Interviewer: What is the target, and where does the binder sit?

Designer: It is an NAD(P)H-dependent oxidoreductase from Morganellaceae, possibly one domain of it. A 68-residue minibinder lies along an exposed strand edge and covers the hydrophobic patches on either side. All structures and binding outcomes here come from computation, with nothing measured.

Interviewer: The target sequence is: MGSLPLYNQDCDAQPPAEVLAFKQQISQADGVIFVTPEYNRSIPGVLKNALDQGSRPWGQNSWDSKPAAVIGTSAGAMGTAMAQQHLRNVLAFLNMPTLNQPEMYLQWYDGMVSADGTFSEKTGAFVQKWADAYVRFLEAHS

The starting binder is: GRRIIVFAILIRRKGESSWAIGPPGQSSPRSSDEERQYSFVDAVIRILAPRLTRGASIDVYEERAEER

The two are predicted to dock like this:
Amino acid sequence: MGSLPLYNQDCDAQPPAEVLAFKQQISQADGVIFVTPEYNRSIPGVLKNALDQGSRPWGQNSWDSKPAAVIGTSAGAMGTAMAQQHLRNVLAFLNMPTLNQPEMYLQWYDGMVSADGTFSEKTGAFVQKWADAYVRFLEAHS
Amino acid sequence: GRRIIVFAILIRRKGESSWAIGPPGQSSPRSSDEERQYSFVDAVIRILAPRLTRGASIDVYEERAEER
């Protein structure tokens, strides 16, 4: 039971109210950060559905020109890298300027996040640099 | 101020509460994949919030992948 129905092009003339509210939130945003797991070396279906819903109807792409960044973690050594590449392909088509560096492909390890919700010192330093880069990226696209 | 959406995909068991804007409370056991994803998202937001909310607002939008 997600908040968004599955995209159906038959609804383009009258999108459901939940979709209209979602698109308005995107339209009001100055930037979007995607935090994604990796399913089958790609993004989850629910994320693809959200991207589709925000992009339609044709000519009314709410994602357009929103500065984005991507980050993810997985148990495997790839750290969601393949999902992030699929995602970046979609974001490029949706015309979202997307932060290219640093890349944030994080392999999960015990202790990466402590019980109080903070990253370990080493991982935290990398994520802080990424966050700072995104802020500069936002400023460059304001 | 800036308005940033953090779009996070969480893994939840069927029947658990959905997330609102901001991290919700959680009391039930989760799979290790679900716990990792939740903890990771929370930690990312904790780093972003002080960098983005100085004169800005952060809205957290989440979608839940259905557990199989």
């Amino acid at each position: 039971m997600g908040s968004l129905p599955l995209y159906n092009q038959d609804c383009d003339a009258q999108p459901p109210a939940e979709v209209l509210a979602f698109k308005q939130q995107i339209s009001q945003a100055d930037g979007v950060i995607f935090v994604t797991p990796e399913y089958n070396r790609s993004i989850p279906g629910v994320l693809k559905n959200a991207l589709d819903q925000g992009s339609r109807p044709w000519g009314q792409n709410s994602w357009d020109s929103k500065p984005a960044a991507v980050i993810g973690t997985s148990a495997g050594a790839m750290g969601t890298a393949m999902a992030q590449q699929h995602l970046r392909n979609v974001l490029a088509f949706l015309n979202m300027p997307t932060l290219n560096q640093p890349e944030m492909y994080l392999q999960w390890y015990d202790g990466m996040v402590s019980a109080d919700g903070t990253f370990s010192e080493k991982t935290g330093a990398f994520v802080q640099k990424w966050a700072d880069a995104y802020v500069r990226f936002l400023e460059a696209h304001s | 101020g800036r308005r940033i959406i953090v779009f996070a995909i969480l893994i939840r068991r069927k029947g658990e509460s959905s997330w609102a804007i901001g991290p919700p409370g959680q009391s039930s056991p989760r799979s290790s994949d679900e716990e990792r994803q939740y903890s990771f998202v929370d930690a990312v937001i904790r780093i972003l919030a002080p960098r983005l909310t100085r004169g800005a607002s952060i809205d957290v939008y989440e979608e839940r992948a259905e557990e199989r």

How does the first trial, R2I/R3E, fare?

Designer: Binder Arg2 touches target Asp30, Leu138 and Glu139, while Arg3 hydrogen-bonds to target Gln28 and Asp30. The pair is predicted to be neutral, so the start remains the baseline, the design to beat. Neither replacement holds a steady contact, suggesting the original ones are dispensable here.

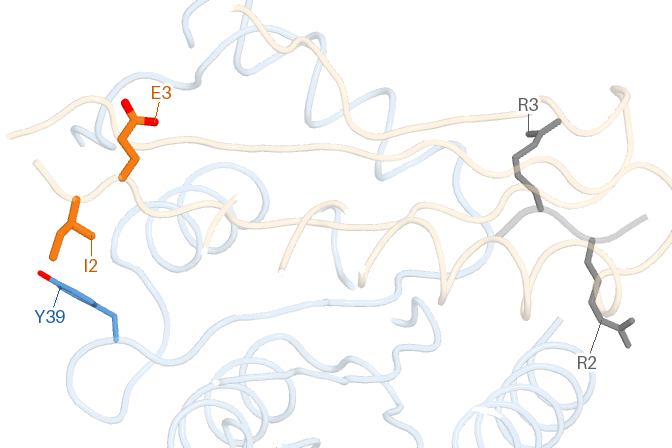
R2I/R3E with target Tyr39, the old binder overlaid on the new pose, shows old side chains in gray, new in orange and target residues in blue. In every panel, a dashed line is a polar contact in that particular model; the text follows the consensus of the predictions, so the two can differ.

Interviewer: What about I9V/R36W?

Designer: Binder Ile9 meets target Pro37, Pro44, Val46 and Leu47, and Arg36 meets target Trp108. These mutations are predicted to diminish binding. Both positions keep their partners, though binder Leu48 and Arg51 lose some packing, which may contribute.

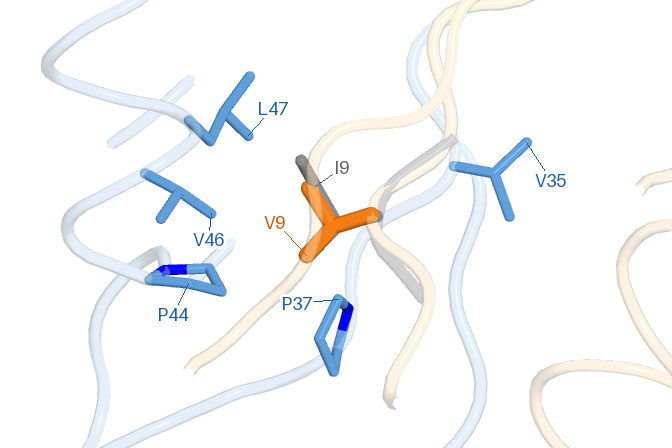
I9V is shown with target Val35, Pro37, Pro44 and Leu47.

Interviewer: And W19P/E63L?

Designer: Binder Trp19 has no steady contact, and Glu63 lies against target Leu4 and Val46. This is predicted to boost binding and becomes the baseline. Leu63 meets target Val46, Leu47 and Ala50, a greasy patch that probably suits leucine better than a charge, though Pro19 may contribute. The binder's first strand also now lies differently along the target.

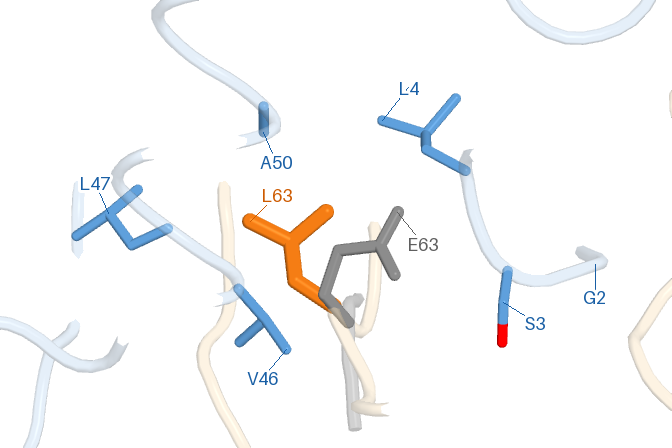
E63L appears beside target Leu4, Val46, Leu47 and Ala50.

Interviewer: What does A43I/E66R do?

Designer: Binder Ala43 touches target Val113 and Phe119, and Glu66 grazes target Ser3. The change is predicted to be neutral. Both replacements keep those partners, so isoleucine apparently fits without adding much.

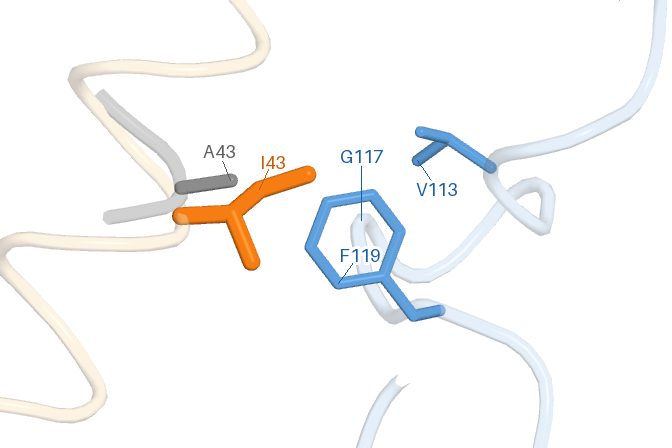
A43I is shown with target Val113, Gly117 and Phe119.

Interviewer: And I4M/R13L?

Designer: In this baseline, binder Ile4 rests on target Tyr39 and Pro44, and Arg13 on target Asp30. Binding is predicted to stay about level. Those contacts persist, including a backbone hydrogen bond at position 13 that presumably needs no particular side chain. Leu13 also reaches target Leu138.

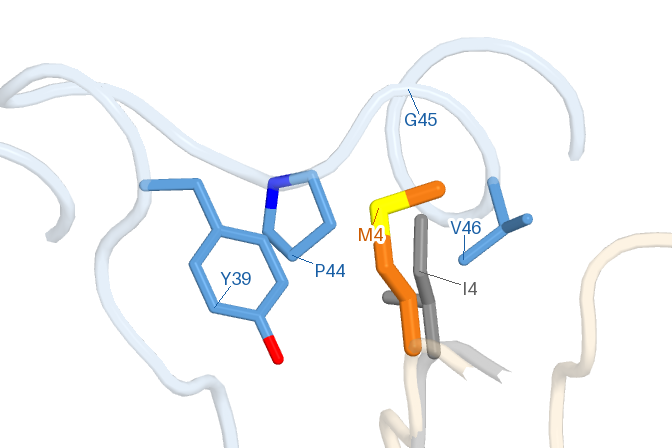
I4M appears with target Tyr39, Pro44 and Val46.

Interviewer: How about F40V/L48F/R51M?

Designer: Binder Phe40 fills a pocket that includes target Val35, Ile71, Leu106, Met112 and Phe119. Leu48 touches target Ile33, and Arg51 forms a salt bridge with target Asp132. The trio is predicted to be deleterious. Val40 reaches only target Val35 and Thr73, and the bridge disappears. Those losses probably outweigh Phe48's wider contact with the target helix.

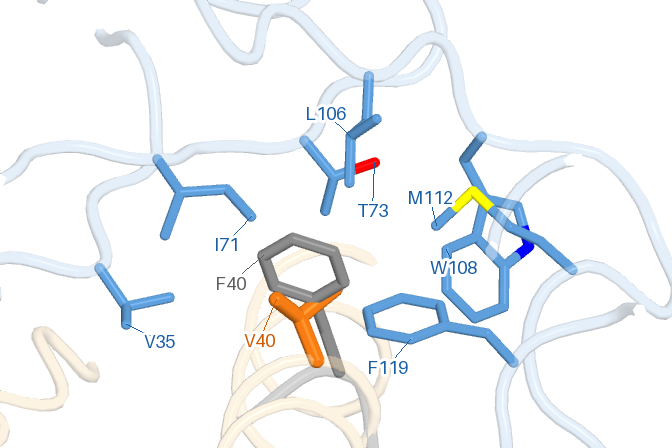
F40V is shown among target Val35, Ile71, Leu106 and Phe119.

Interviewer: What happens with F7I/A43S/V44N?

Designer: Binder Phe7 pairs its backbone with target Val35, Ala43 touches target Val113 and Phe119, and Val44 meets target Phe119 and Trp130. Together the mutations are predicted to diminish binding sharply. No reliable bound arrangement emerges. Polar groups facing a hydrophobic surface are a plausible cause, as is losing the ring.

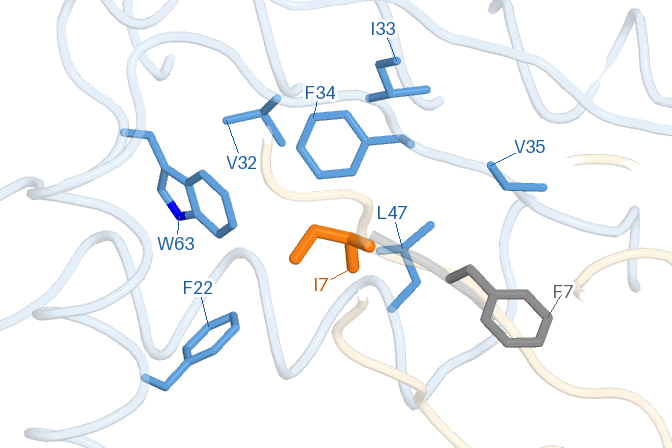
F7I appears with target Phe22, Val32, Phe34 and Val35.

Interviewer: And G22F/R51D?

Designer: Binder Gly22 has no steady partner, while Arg51 bridges to target Asp132. This pair is predicted to be deleterious. Phe22 of the binder finds no lasting contact. Asp51 hydrogen-bonds to target Gln128 but sits near Asp132, so repulsion probably replaces attraction.

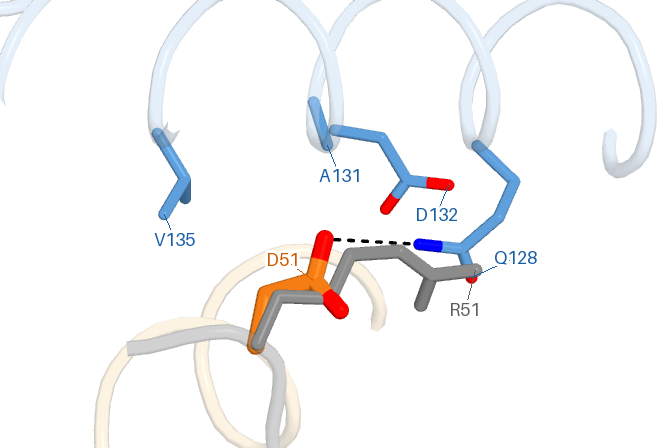
R51D is shown with target Gln128, Asp132 and Val135.

Interviewer: What about R2Y/I5T/I9A?

Designer: Binder Arg2 currently lacks steady contact, Ile5 brushes target Pro37 and Tyr39, and Ile9 pairs with target Ile33. The combination is predicted to be beneficial and becomes the baseline. Tyr2 hydrogen-bonds to target Glu139, Thr5 pairs its backbone with target Gly31 and Ile33, and Ala9 pairs with target Val35. The strand regains its starting alignment, which may explain the gain, but no single mutation can be credited.

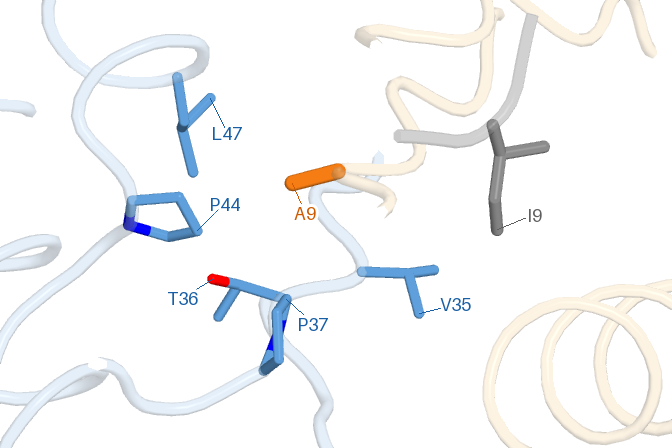
I9A appears with target Val35, Pro44 and Leu47, the old binder overlaid on the new pose.

Interviewer: How does A43K/R64P fare?

Designer: Binder Ala43 sits against target Val113 and Phe119, and Arg64 skims target Ser3 and Val46. The pair is predicted to be strongly deleterious. Lys43 hydrogen-bonds to target Gly117's backbone but leaves Val113, while Pro64 keeps the faint contacts. A charge on that hydrophobic patch may be costly, or proline may strain the loop.

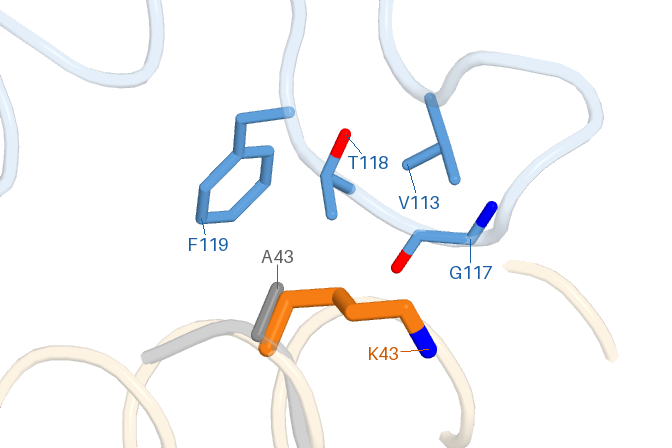
A43K is shown with target Val113, Gly117 and Phe119.

Interviewer: And T5D/R51E/L63A?

Designer: Binder Thr5 pairs with the target strand, Arg51 bridges to target Asp132, and Leu63 covers target Val46, Leu47 and Ala50. This set is predicted to diminish binding greatly. Asp5 keeps the backbone bonds, but Glu51 faces a like charge and Ala63 reaches only target Val46. Repulsion and lost packing probably add up.

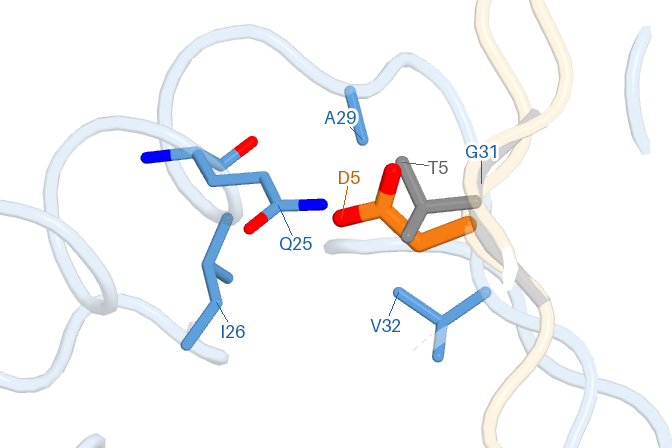
T5D appears with target Gln25, Ala29, Gly31 and Val32.

Interviewer: What does I4V/Y61F do?

Designer: Binder Ile4 now touches target Ile33, Tyr134 and Leu138, and Tyr61 meets target Phe22 and Gln25. These mutations are predicted to be deleterious. Val4 retains only target Ile33, while Phe61 adds target Met1. The shorter reach or the missing hydroxyl could be responsible.

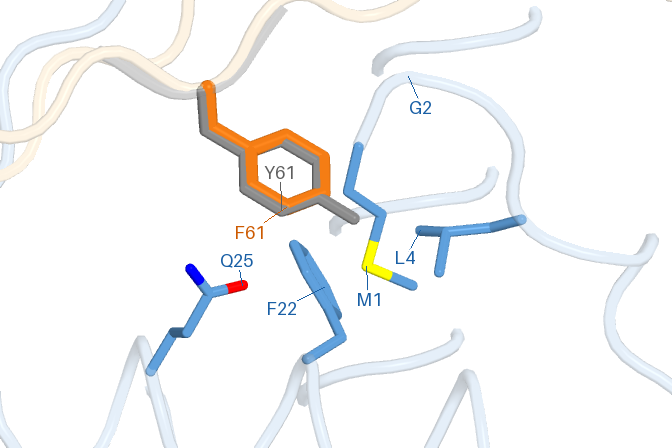
Y61F is shown with target Met1, Phe22 and Gln25.

Interviewer: And I4F/Y61W, at the same positions?

Designer: Starting from those same Ile4 and Tyr61 contacts, this is predicted to diminish binding. Trp61 gains a hydrogen bond to target Gln25, but Phe4 moves to target Tyr39, Pro44 and Val46. The added bulk may upset the strand's alignment.

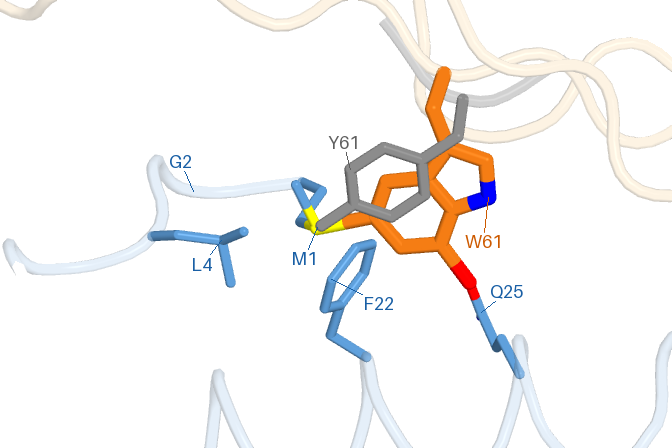
Y61W appears with target Met1, Phe22 and Gln25.

Interviewer: How about Y2L/F7W/I11L?

Designer: Binder Tyr2 hydrogen-bonds to target Glu139, Phe7 nestles among target Phe22, Val32, Phe34 and Trp63, and Ile11 touches target Tyr39 and Pro44. The trio is predicted to be deleterious. Leu2 loses the hydrogen bond, Trp7 trades target Val32 and Trp63 for Met1, and Leu11 leaves target Pro44. Any of these could matter.

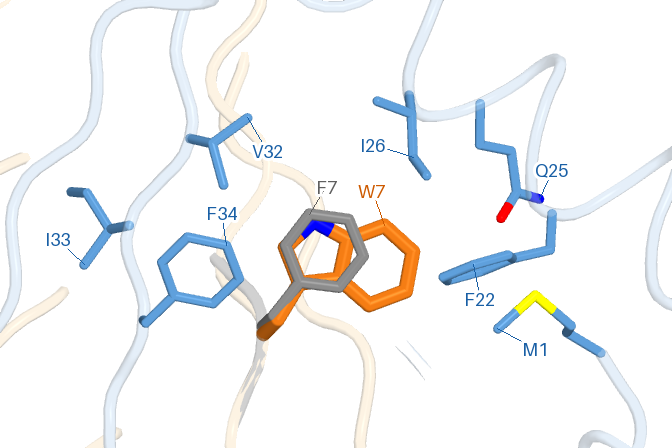
F7W is shown with target Met1, Phe22, Val32 and Phe34.

Interviewer: What happens with D59L/A65G?

Designer: Binder Asp59 and Ala65 only graze target Gln25 and Val46, respectively. The pair is predicted to diminish binding severely. Leu59 settles against target Gln25, and binder Tyr2 loses its hydrogen bond, but the contacts don't explain so large a drop.

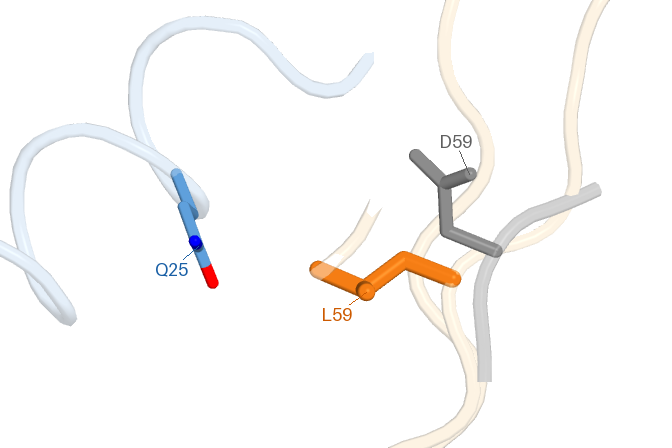
D59L appears beside target Gln25.

Interviewer: And V41E/E67D?

Designer: Binder Val41 rests on target Val35, while Glu67 has no steady partner. This change is predicted to be deleterious. Neither new residue holds a contact, and glutamate probably suits that nonpolar spot poorly.

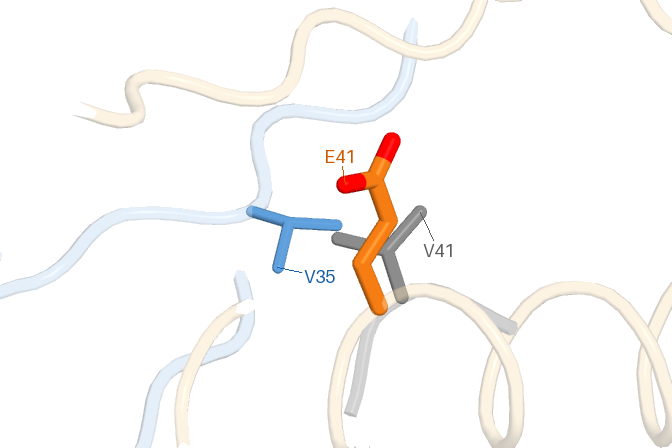
V41E is shown with target Val35.

Interviewer: What about I11P/D33E?

Designer: Binder Ile11 touches target Tyr39 and Pro44, and Asp33 makes no lasting contact. The pair is predicted to boost binding and becomes the baseline. Pro11 only brushes target Tyr39, Glu33 skims target Pro37 and Tyr39, and binder Phe7 gains target Ile26. These contacts explain little, though proline might stiffen the loop after the strand.

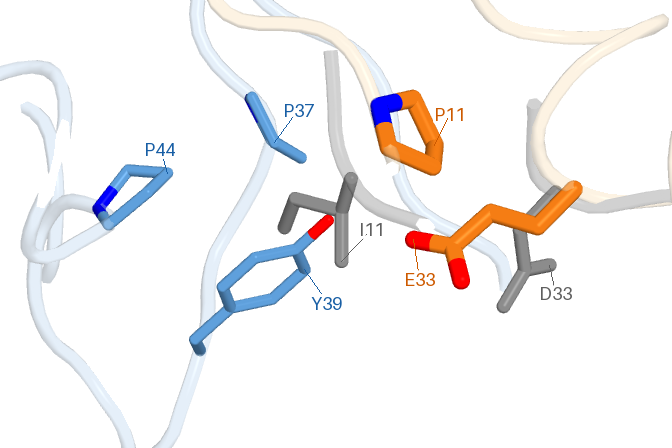
I11P/D33E appears with target Pro37, Tyr39 and Pro44.

Interviewer: Which design is best overall?

Designer: The one carrying W19P/E63L, R2Y/I5T/I9A and I11P/D33E. Together they are predicted to boost binding greatly over the start, with a confidently modelled interface. Its sequence is: GYRITVFAALPRRKGESSPAIGPPGQSSPRSSEEERQYSFVDAVIRILAPRLTRGASIDVYELRAEER

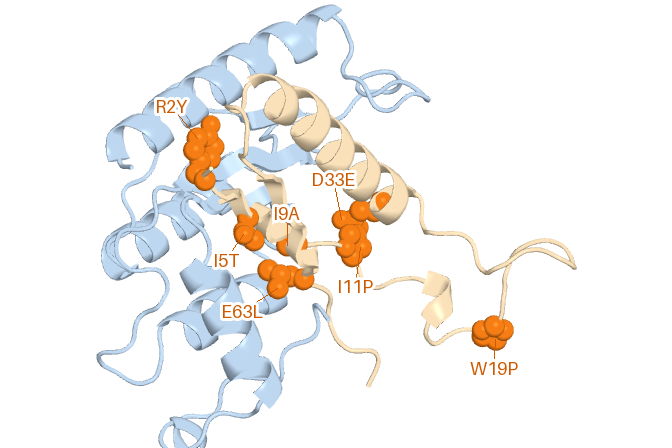
The final complex shows the target in pale blue and the binder in pale orange, with side chains changed from the start as orange spheres.

Interviewer: So what does this target want from a binder?

Designer: The predictions favor a strand, binder positions 3 to 9, whose backbone pairs with target Asp30 through Val35. They favor tyrosine at 2 reaching target Glu139, isoleucine at 4, phenylalanine at 7, and the compact Thr5 and Ala9, followed by Pro11.

On the binder helix, they favor a large aromatic at 40, nonpolar side chains at 41, 43, 44 and 47, and arginine at 51 opposite target Asp132. On the second strand, they favor Tyr61 near target Phe22, and Leu63 over target Val46, Leu47 and Ala50.

They disfavor acids at binder position 51, polar or charged groups at 41, 43 and 44, smaller side chains at 40 and 63, and extra bulk at 4 and 7. Every trial combines mutations, so each of these preferences remains an inference.